Interviewer: The target is large ribosomal subunit protein bL9, with the sequence: MKVILLKDVKGTGKKGEVKEVAEGYARNYLIPRKLAVMATEGNLNSLKDQKRREEKRKEEERIEAKRLGEKLSGLTVKLTTKTGEGGRIFGSITSKQISQALKKQFQLDVDKKKIQLDEPIRTLGVTKVPVKLHPEVTAELSVQVVEE

The starting antibody Fv, numbered sequentially along each chain, is: VH: EVQLQESGPSLVKPSQTLSLTCSVTGDSITNKAWSWIRKFPGNKLEYMGYILINGETYYHPSLKSRISITRDTSKNQYYLQLNSVTTEDTATYYCASYLLNVWGAGTTVTVSS VL: DIVLTQSPATLSVTPGDSVSLSCRASQSVSRSLHWYQQKSHESPRLLIKYASILESGIPSRFSGSGSGTDFTLSINSVETEDFGMYFCQQSRNNELTFGGGTKLEIK

Structure prediction before any mutation:
């Protein structure tokens, strides 16, 4: 008996998969507990349509990330700070400050968690920082730290 | 898909200006930042500079007094000018995307009397 | 200034060998280190970005590792089309410096 899983079912499959299972397992366990539905023509068509919409949404996200990544890679975000001796800055520049500066200077919403800054920036000048916008899209943002 | 092609002279005399063109197809040049790189005899690569989407430029300090990178959005081209060339400027010149994932075929320029 | 030192300058191998190419930076570049291949009469080709991320379309026998100052490009079972020059390049700062290259040649 073919069923469409409505939820992840350990030992059977994941949500949205079409699986061949024993009829008793489907009728006495999966379906009564709303873990699956029969793989009828109507239900299979609905699943196919849902998968097509999800694939379209994922592709749109990738395209938008690529567009944003190209824009970010062409920008320099400027941060000012106080300095100590020898060009060292007082404190450090964090991914949060970079995210806030992108919003303020360019009206771009970039989650600080996507800004791949292993260590805070502690020097004047330009540091190039990777921004992982999508699994397939990494941009390179120029961060310029200048003295007040 | 984005494609890049360099064009310009293959021979330039010392003290003259080297002028190269990069023709871009498959995208508008205002959608990306663009680079110039050269490869000397002996297989050494030098990053020369770039032009950002907003038109701001960066030039390697060793070239800063001699180099200019500009673009013409109506022709979908960007340009390299290198003033006061010497025989040490003999190299293969490449245009490339800023992230260096798309490269032109390269054009060899000899600086000689 | 960030200097990238590649070693060895030349590596002679037989097809089927596995090899490692080294790139050492004079100061930390974090993960902003990239690897390029250039065969005779061709333009450079990006292989590995950000130390370890394989560029789309590049064979899986290529891999990269490292962070900070020490980086390695590995080729598992070298094929005849792999012979040529290999360059590392840093994008931590505006210099965008290339290493001096390693020539991979047939033994």
């Amino acid at each position: 008996m073919k069923v469409i899983l409505l939820k992840d079912v350990k030992g059977t499959g994941k949500k949205g998969e079409v699986k061949e299972v024993a009829e008793g397992y489907a009728r006495n366990y999966l379906i009564p507990r709303k873990l699956a539905v029969m793989a009828t023509e109507g239900n299979l068509n609905s699943l196919k349509d849902q998968k097509r919409r999800e694939e379209k949404r994922k592709e749109e996200e990738r395209i938008e990330a690529k567009r944003l990544g190209e824009k970010l890679s062409g920008l320099t975000v400027k941060l000012t700070t106080k300095t100590g001796e020898g060009g060292r800055i007082f404190g450090s520049i964090t991914s949060k400050q970079i995210s806030q500066a992108l919003k303020k200077q360019f009206q771009l919403d970039v989650d600080k968690k996507k800004i791949q800054l292993d260590e805070p920036i502690r020097t004047l000048g330009v540091t190039k920082v990777p921004v992982k916008l999508h699994p397939e899209v990494t941009a390179e943002l120029s961060v310029q730290v200048v003295e007040e | 898909e984005v494609q890049l092609q360099e064009s310009g002279p293959s021979l330039v005399k010392p003290s003259q200006t080297l002028s190269l063109t990069c023709s871009v197809t498959g995208d508008s040049i205002t959608n990306k930042a663009w680079s110039w790189i050269r490869k000397f005899p002996g297989n050494k690569l030098e990053y020369m500079g770039y032009i950002l989407i907003n038109g701001e430029t960066y030039y390697h300090p060793s070239l800063k007094s001699r180099i200019s990178i500009t673009r013409d959005t109506s022709k979908n081209q960007y340009y390299l000018q290198l003033n006061s060339v010497t025989t040490e400027d003999t190299a293969t010149y490449y245009c490339a995307s800023y992230l260096l994932n798309v490269w032109g075929a390269g054009t060899t320029v000899t600086v000689s009397s | 200034d960030i200097v990238l030192t590649q070693s060895p300058a030349t590596l002679s191998v037989t097809p089927g060998d596995s090899v490692s190419l080294s790139c050492r930076a004079s100061q930390s570049v974090s993960r902003s280190l990239h690897w390029y291949q250039q065969k005779s009469h061709e333009s450079p080709r990006l292989l590995i970005k950000y130390a370890s991320i394989l560029e789309s379309g590049i064979p899986s026998r290529f891999s990269g590792s490292g962070s900070g100052t020490d980086f390695t490009l590995s080729i598992n079972s070298v094929e005849t089309e792999d012979f040529g020059m290999y360059f590392c390049q840093q994008s931590r700062n505006n210099e965008l410096t290339f290493g001096g290259g390693t020539k991979l040649e047939i033994k």

Designer: All structures and outcomes here come from comparing computer predictions, and none is measured.

Interviewer: What happens with light-chain Y50V and S91L?

Designer: Predicted affinity is far lower. Light-chain Tyr50 originally rests against target Pro130 and Thr138, and both it and light-chain Ser91 hydrogen-bond to target Glu140. Valine and leucine have no hydroxyl to offer, but the variant has no reliable binding pose, so the cause is uncertain. Neither swap is kept.

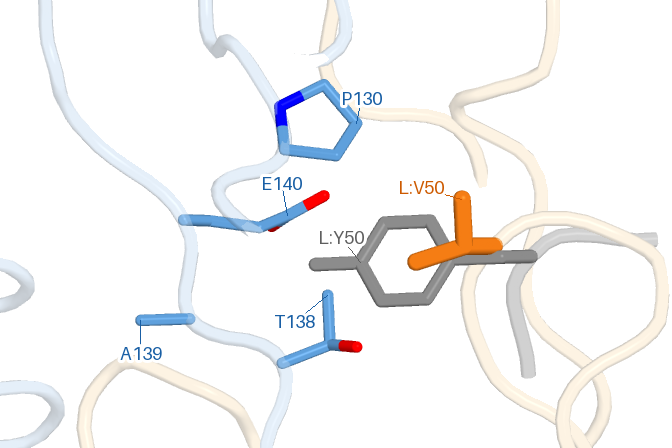
Light-chain Y50V is shown near target Pro130, Thr138 and Glu140, with the old side chain gray, the new one orange and target residues blue. In every panel, a dashed line is a polar contact in that particular model; a bond that most other predictions lack is treated as absent in the text.

Interviewer: How about heavy-chain K32R with light-chain S91V?

Designer: The pair is predicted to be helpful. In CDR-H1, arginine preserves lysine's salt bridge to target Glu70. In CDR-L3, valine packs against target Glu140 where serine made a hydrogen bond, and heavy-chain Tyr98 now touches and hydrogen-bonds to that glutamate. A closer fit there may contribute, though neither swap can be credited alone. Both carry forward in the best design so far.

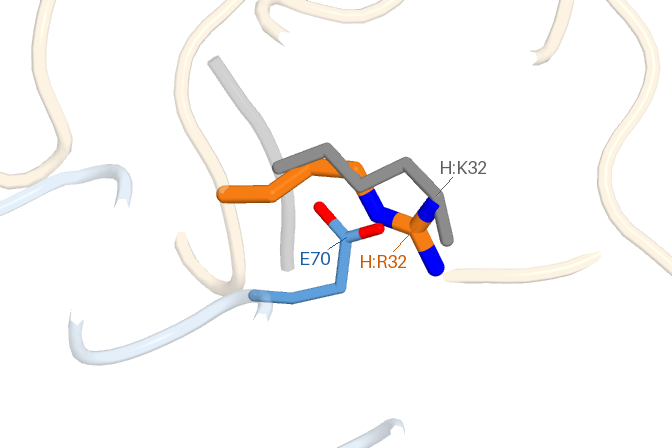
Heavy-chain K32R is shown beside target Glu70.

Interviewer: From there, what do light-chain V91W and R92T do?

Designer: They are predicted to be very damaging. Beforehand, light-chain Val91 touches target Glu140, while light-chain Arg92 lies against target Thr127 and pairs its backbone with that of target Lys128. Tryptophan may be too bulky for this stretch of CDR-L3, but the variant cannot be placed with confidence, so that is an inference. Both are dropped.

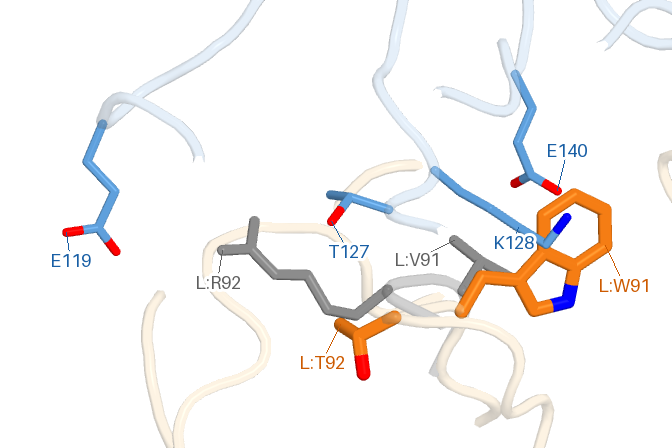
Light-chain V91W and R92T are laid onto the earlier design's pose, near target Glu119, Thr127, Lys128 and Glu140.

Interviewer: And heavy-chain Y50W together with light-chain Y50S?

Designer: Predicted affinity is much lower, so both tyrosines stay. The heavy-chain one, in CDR-H2, hydrogen-bonds to target Lys128. The light-chain one, in CDR-L2, covers target Pro130 and Thr138 and bonds to Glu140. Tryptophan lacks the hydroxyl and serine lacks the ring, and either loss could matter. No dependable pose emerges to separate them.

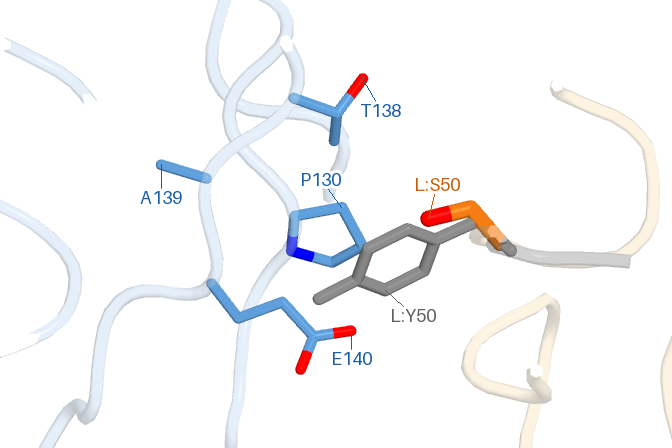
Light-chain Y50S appears with target Pro130, Thr138 and Glu140.

Interviewer: What about light-chain H34W and Y50L?

Designer: That combination is predicted to be very harmful and is set aside. Light-chain His34, in CDR-L1, and light-chain Tyr50 both hydrogen-bond to target Glu140. A larger ring and a plain hydrocarbon probably suit that carboxylate less well, although the modelled complex is too uncertain to show their contacts.

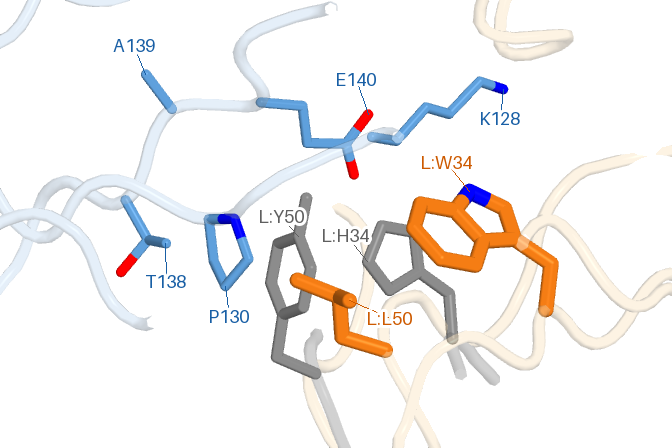
Light-chain Y50L and H34W are drawn with target Lys128, Pro130, Thr138 and Glu140.

Interviewer: How does the variant with light-chain V91I and L96G fare?

Designer: Its predicted affinity is far lower than that of the best design so far. In CDR-L3, Val91 contacts target Glu140 and Leu96 contacts target Lys128. Isoleucine adds bulk, while glycine removes a side chain and may loosen the loop. With no trustworthy pose, those remain possibilities, and neither swap stays.

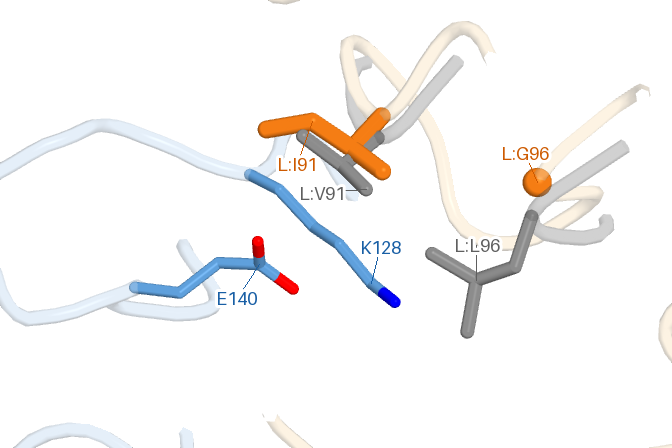
Light-chain V91I and L96G are shown near target Lys128 and Glu140.

Interviewer: In CDR-H3, what follows from heavy-chain Y98R and L99F?

Designer: They are predicted to be strongly damaging. Heavy-chain Tyr98 hydrogen-bonds to both target Lys128 and Glu140. Arginine makes a salt bridge with the glutamate but brings positive charge close to the lysine, which may offset it. Phenylalanine touches target Glu140, whereas leucine touched Ser73. Heavy-chain Arg32 also loses its salt bridge, and heavy-chain Ile53 leaves target Lys71 and Gly74 for Glu70. The pair is discarded.

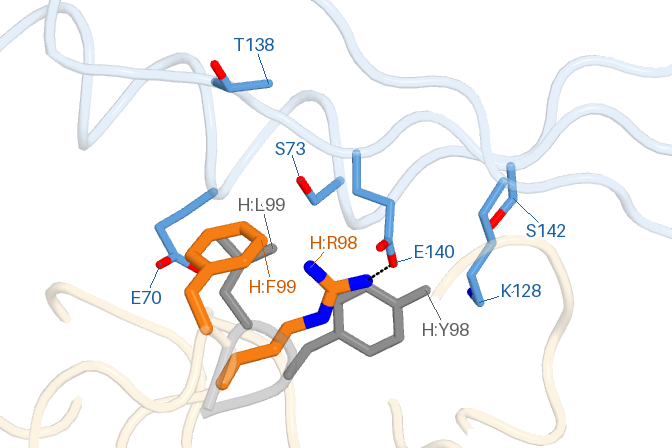
Heavy-chain Y98R and L99F appear with target Glu70, Ser73, Lys128 and Glu140.

Interviewer: What does light-chain S56L do by itself?

Designer: It is predicted to be harmless, with essentially no change. This CDR-L2 serine only grazes target Glu136, and leucine merely brushes target Arg62 and Glu136. The position seems too peripheral for extra hydrophobic surface to matter, and serine stays.

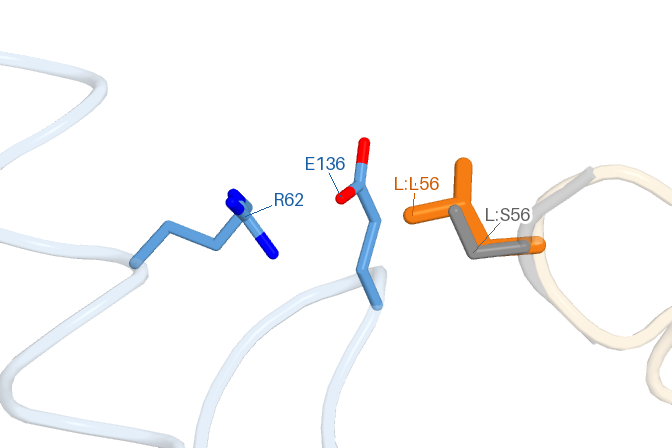
Light-chain S56L is shown with target Arg62 and Glu136.

Interviewer: And heavy-chain Y98H with light-chain N93P?

Designer: Predicted affinity is much lower, and neither is retained. Histidine is shorter than tyrosine and may not reproduce its contacts with target Ser73, Lys128 and Glu140. Light-chain Asn93 hardly reaches target Val126 and Lys128, but proline could distort the CDR-L3 backbone. The variant finds no convincing pose, so the blame cannot be assigned.

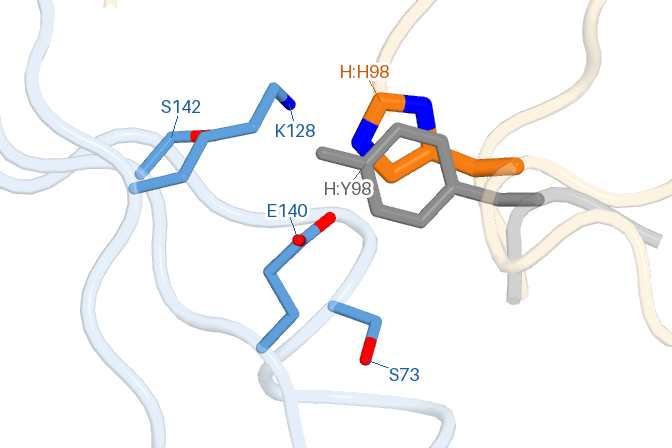
Heavy-chain Y98H is drawn near target Ser73, Lys128 and Glu140.

Interviewer: What about heavy-chain Y98V alone?

Designer: This swap is predicted to be advantageous and joins the best design so far. Valine still touches target Ser73 but gives up tyrosine's hydrogen bonds to target Lys128 and Glu140. Heavy-chain Leu99 now reaches target Glu140, and heavy-chain Asn101 hydrogen-bonds to target Glu70. However, Tyr50 in each chain loses a hydrogen bond, and light-chain Arg31 loses its salt bridge to target Asp118. A smaller residue may let CDR-H3 settle better, but the contacts alone don't explain the gain.

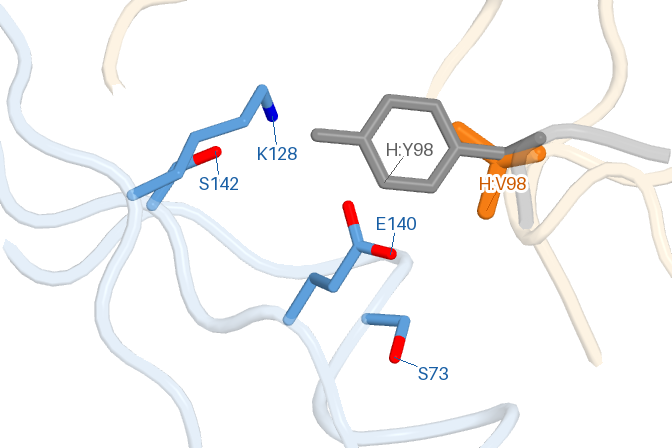
Heavy-chain Y98V is shown near target Ser73, Lys128 and Glu140.

Interviewer: How does heavy-chain I53N compare with that?

Designer: Predicted affinity is lower. In CDR-H2, isoleucine lies against target Lys71 and Gly74 and forms a backbone hydrogen bond with the glycine. Asparagine keeps only the packing against Gly74, suggesting that a nonpolar side chain fits better. Light-chain Tyr50 and Asn94 gain hydrogen bonds, while heavy-chain Asn101 loses its own. Isoleucine stays.

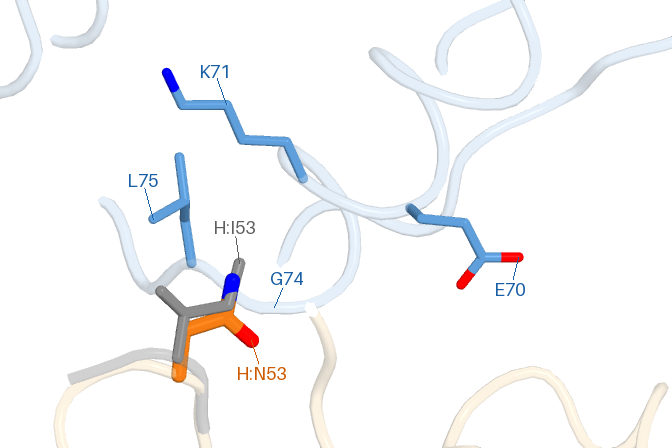
Heavy-chain I53N appears beside target Lys71 and Gly74.

Interviewer: What comes of heavy-chain L99F plus light-chain N94D?

Designer: Together they are predicted to be very harmful, and both are left behind. Heavy-chain Leu99 sits against target Ser73 and Glu140, and light-chain Asn94 against target Val126. The larger ring might crowd its site, or the new charge might be poorly accommodated beside valine. No reliable pose is available to check either idea.

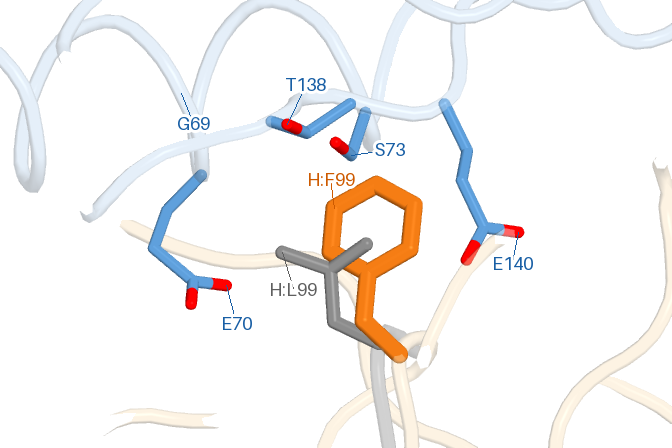
Heavy-chain L99F is laid onto the earlier design's pose, near target Glu70, Ser73 and Glu140.

Interviewer: And heavy-chain L99M with light-chain E95P?

Designer: This variant is predicted to be damaging and is not kept. Methionine retains leucine's contacts with target Ser73 and Glu140, and light-chain position 95 has no lasting target contact with either residue. Proline may act indirectly by reshaping CDR-L3, since light-chain Asn94 loses touch with target Val126. Heavy-chain Asn101 also loses its bond to target Glu70, yet the light chain gains contacts with target Glu119 and Glu140, so the explanation is unclear.

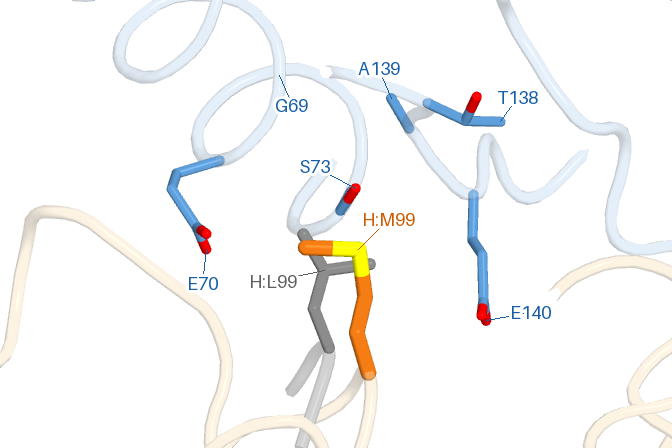
Heavy-chain L99M is drawn with target Glu70, Ser73 and Glu140.

Interviewer: What happens with heavy-chain L52D and L99A?

Designer: Predicted affinity is higher, making this the best design so far. In CDR-H2, leucine simply rested on target Gly74, whereas aspartate hydrogen-bonds to both the backbone and side chain of target Thr76. In CDR-H3, alanine gives up leucine's packing and only skims target Ser73.

The pose shifts too. Heavy-chain Ala33 meets target Gly74, and heavy-chain Tyr50 bonds to target Thr76 and Ser142, while heavy-chain Arg32, Ile53 and Val98 lose some packing. The new polar network plausibly outweighs those losses, though the two swaps' contributions cannot be separated.

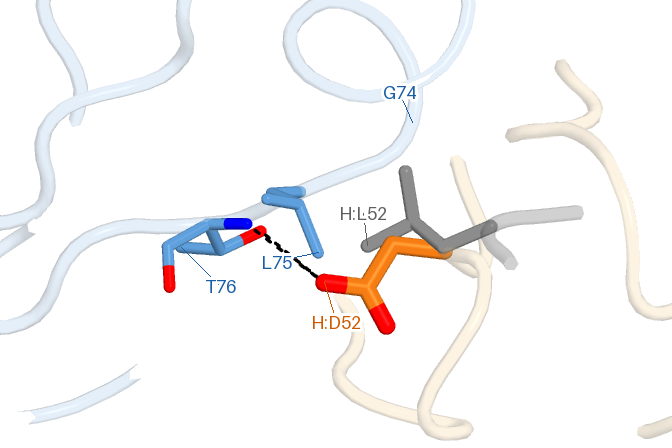
Heavy-chain L52D is shown with target Gly74, Leu75 and Thr76.

Interviewer: On that design, what do heavy-chain N54V and Y58N do?

Designer: These CDR-H2 swaps are predicted to be highly damaging, so neither carries forward. Heavy-chain Asn54 lightly touches target Leu75 and Phe106, while valine has no steady contact. Asparagine at heavy-chain position 58 keeps tyrosine's contact with target Val126 and adds a hydrogen bond to target Gln144. Those local changes hardly explain the drop. It may instead reflect heavy-chain Asp52 losing its bond to the target Thr76 backbone and heavy-chain Tyr50 losing its packing against target Ser142.

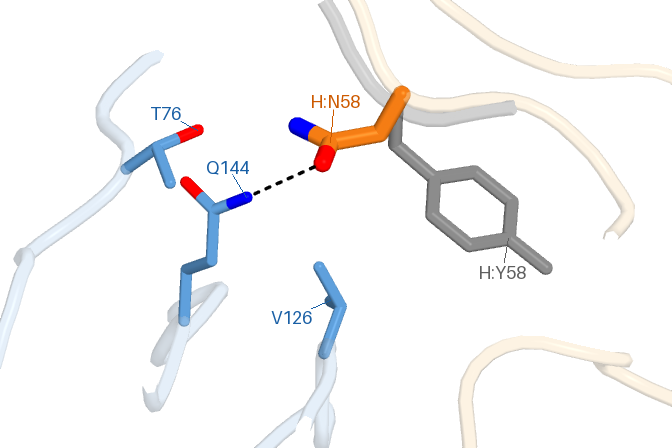
Heavy-chain Y58N appears with target Thr76, Val126 and Gln144.

Interviewer: How about light-chain S32G and R92L?

Designer: Predicted affinity is far lower, and both are rejected. In CDR-L1, glycine loses serine's faint contact with target Lys128. Light-chain Arg92 lies along target Glu119 and hydrogen-bonds to the backbone there and at Pro120. Leucine's side chain cannot donate those bonds, and only its backbone bond to target Thr127 remains. Heavy-chain bonds to target Ser142 and the Thr76 backbone also disappear, so arginine may help anchor the whole pose, though the glycine could share responsibility.

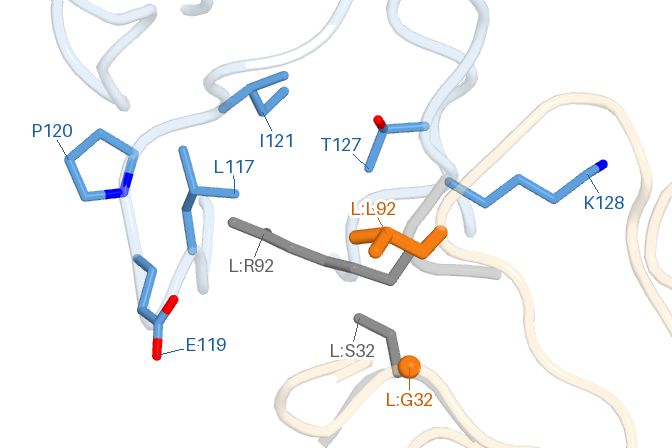
Light-chain R92L and S32G are drawn with target Glu119, Pro120, Thr127 and Lys128.

Interviewer: Which design is best overall?

Designer: The one with heavy-chain K32R, L52D, Y98V and L99A and light-chain S91V. Its predicted affinity is far higher than the starting design's, and its interface is modelled with confidence.

Its sequence is: VH: EVQLQESGPSLVKPSQTLSLTCSVTGDSITNRAWSWIRKFPGNKLEYMGYIDINGETYYHPSLKSRISITRDTSKNQYYLQLNSVTTEDTATYYCASVALNVWGAGTTVTVSS VL: DIVLTQSPATLSVTPGDSVSLSCRASQSVSRSLHWYQQKSHESPRLLIKYASILESGIPSRFSGSGSGTDFTLSINSVETEDFGMYFCQQVRNNELTFGGGTKLEIK

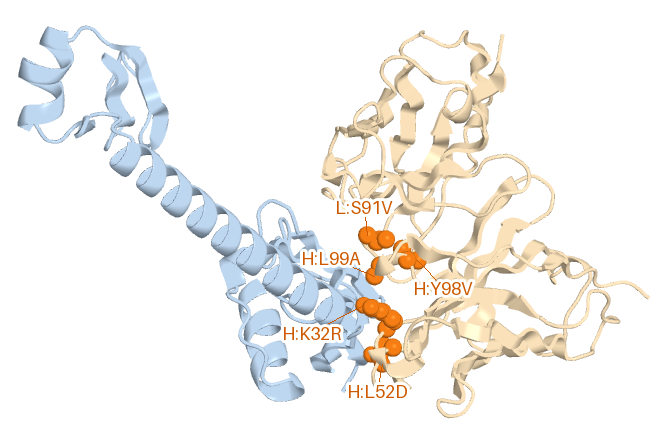
The whole final complex shows the target in pale blue and the binder in pale orange, with side chains that differ from the start as orange spheres.

Interviewer: So what does this target want from a binder?

Designer: On the heavy chain, the predictions favor a positive residue at 32 facing target Glu70 and a nonpolar one at 53 against target Gly74. They also favor hydrogen-bonding side chains, heavy-chain Tyr50 and Asp52, along target Thr76 and Ser142. Compact residues suit CDR-H3, with valine at 98 supported on its own and alanine at 99 only alongside Asp52.

On the light chain, they favor aromatic Tyr50 across target Lys128, Pro130 and Glu140, with polar His34 bonding to that glutamate. Light-chain Val91 and Leu96 supply modest hydrophobic packing against target Lys128, and light-chain Arg92 supplies a long hydrogen-bond donor for the target backbone at Glu119 and Pro120.

The predictions argue against asparagine at heavy-chain 53. Less certainly, because these swaps come in pairs, they disfavor replacing light-chain Tyr50 or Arg92, going larger than valine at light-chain 91, putting proline or glycine into CDR-L3, placing phenylalanine at heavy-chain 99, and bringing positive charge close to target Lys128.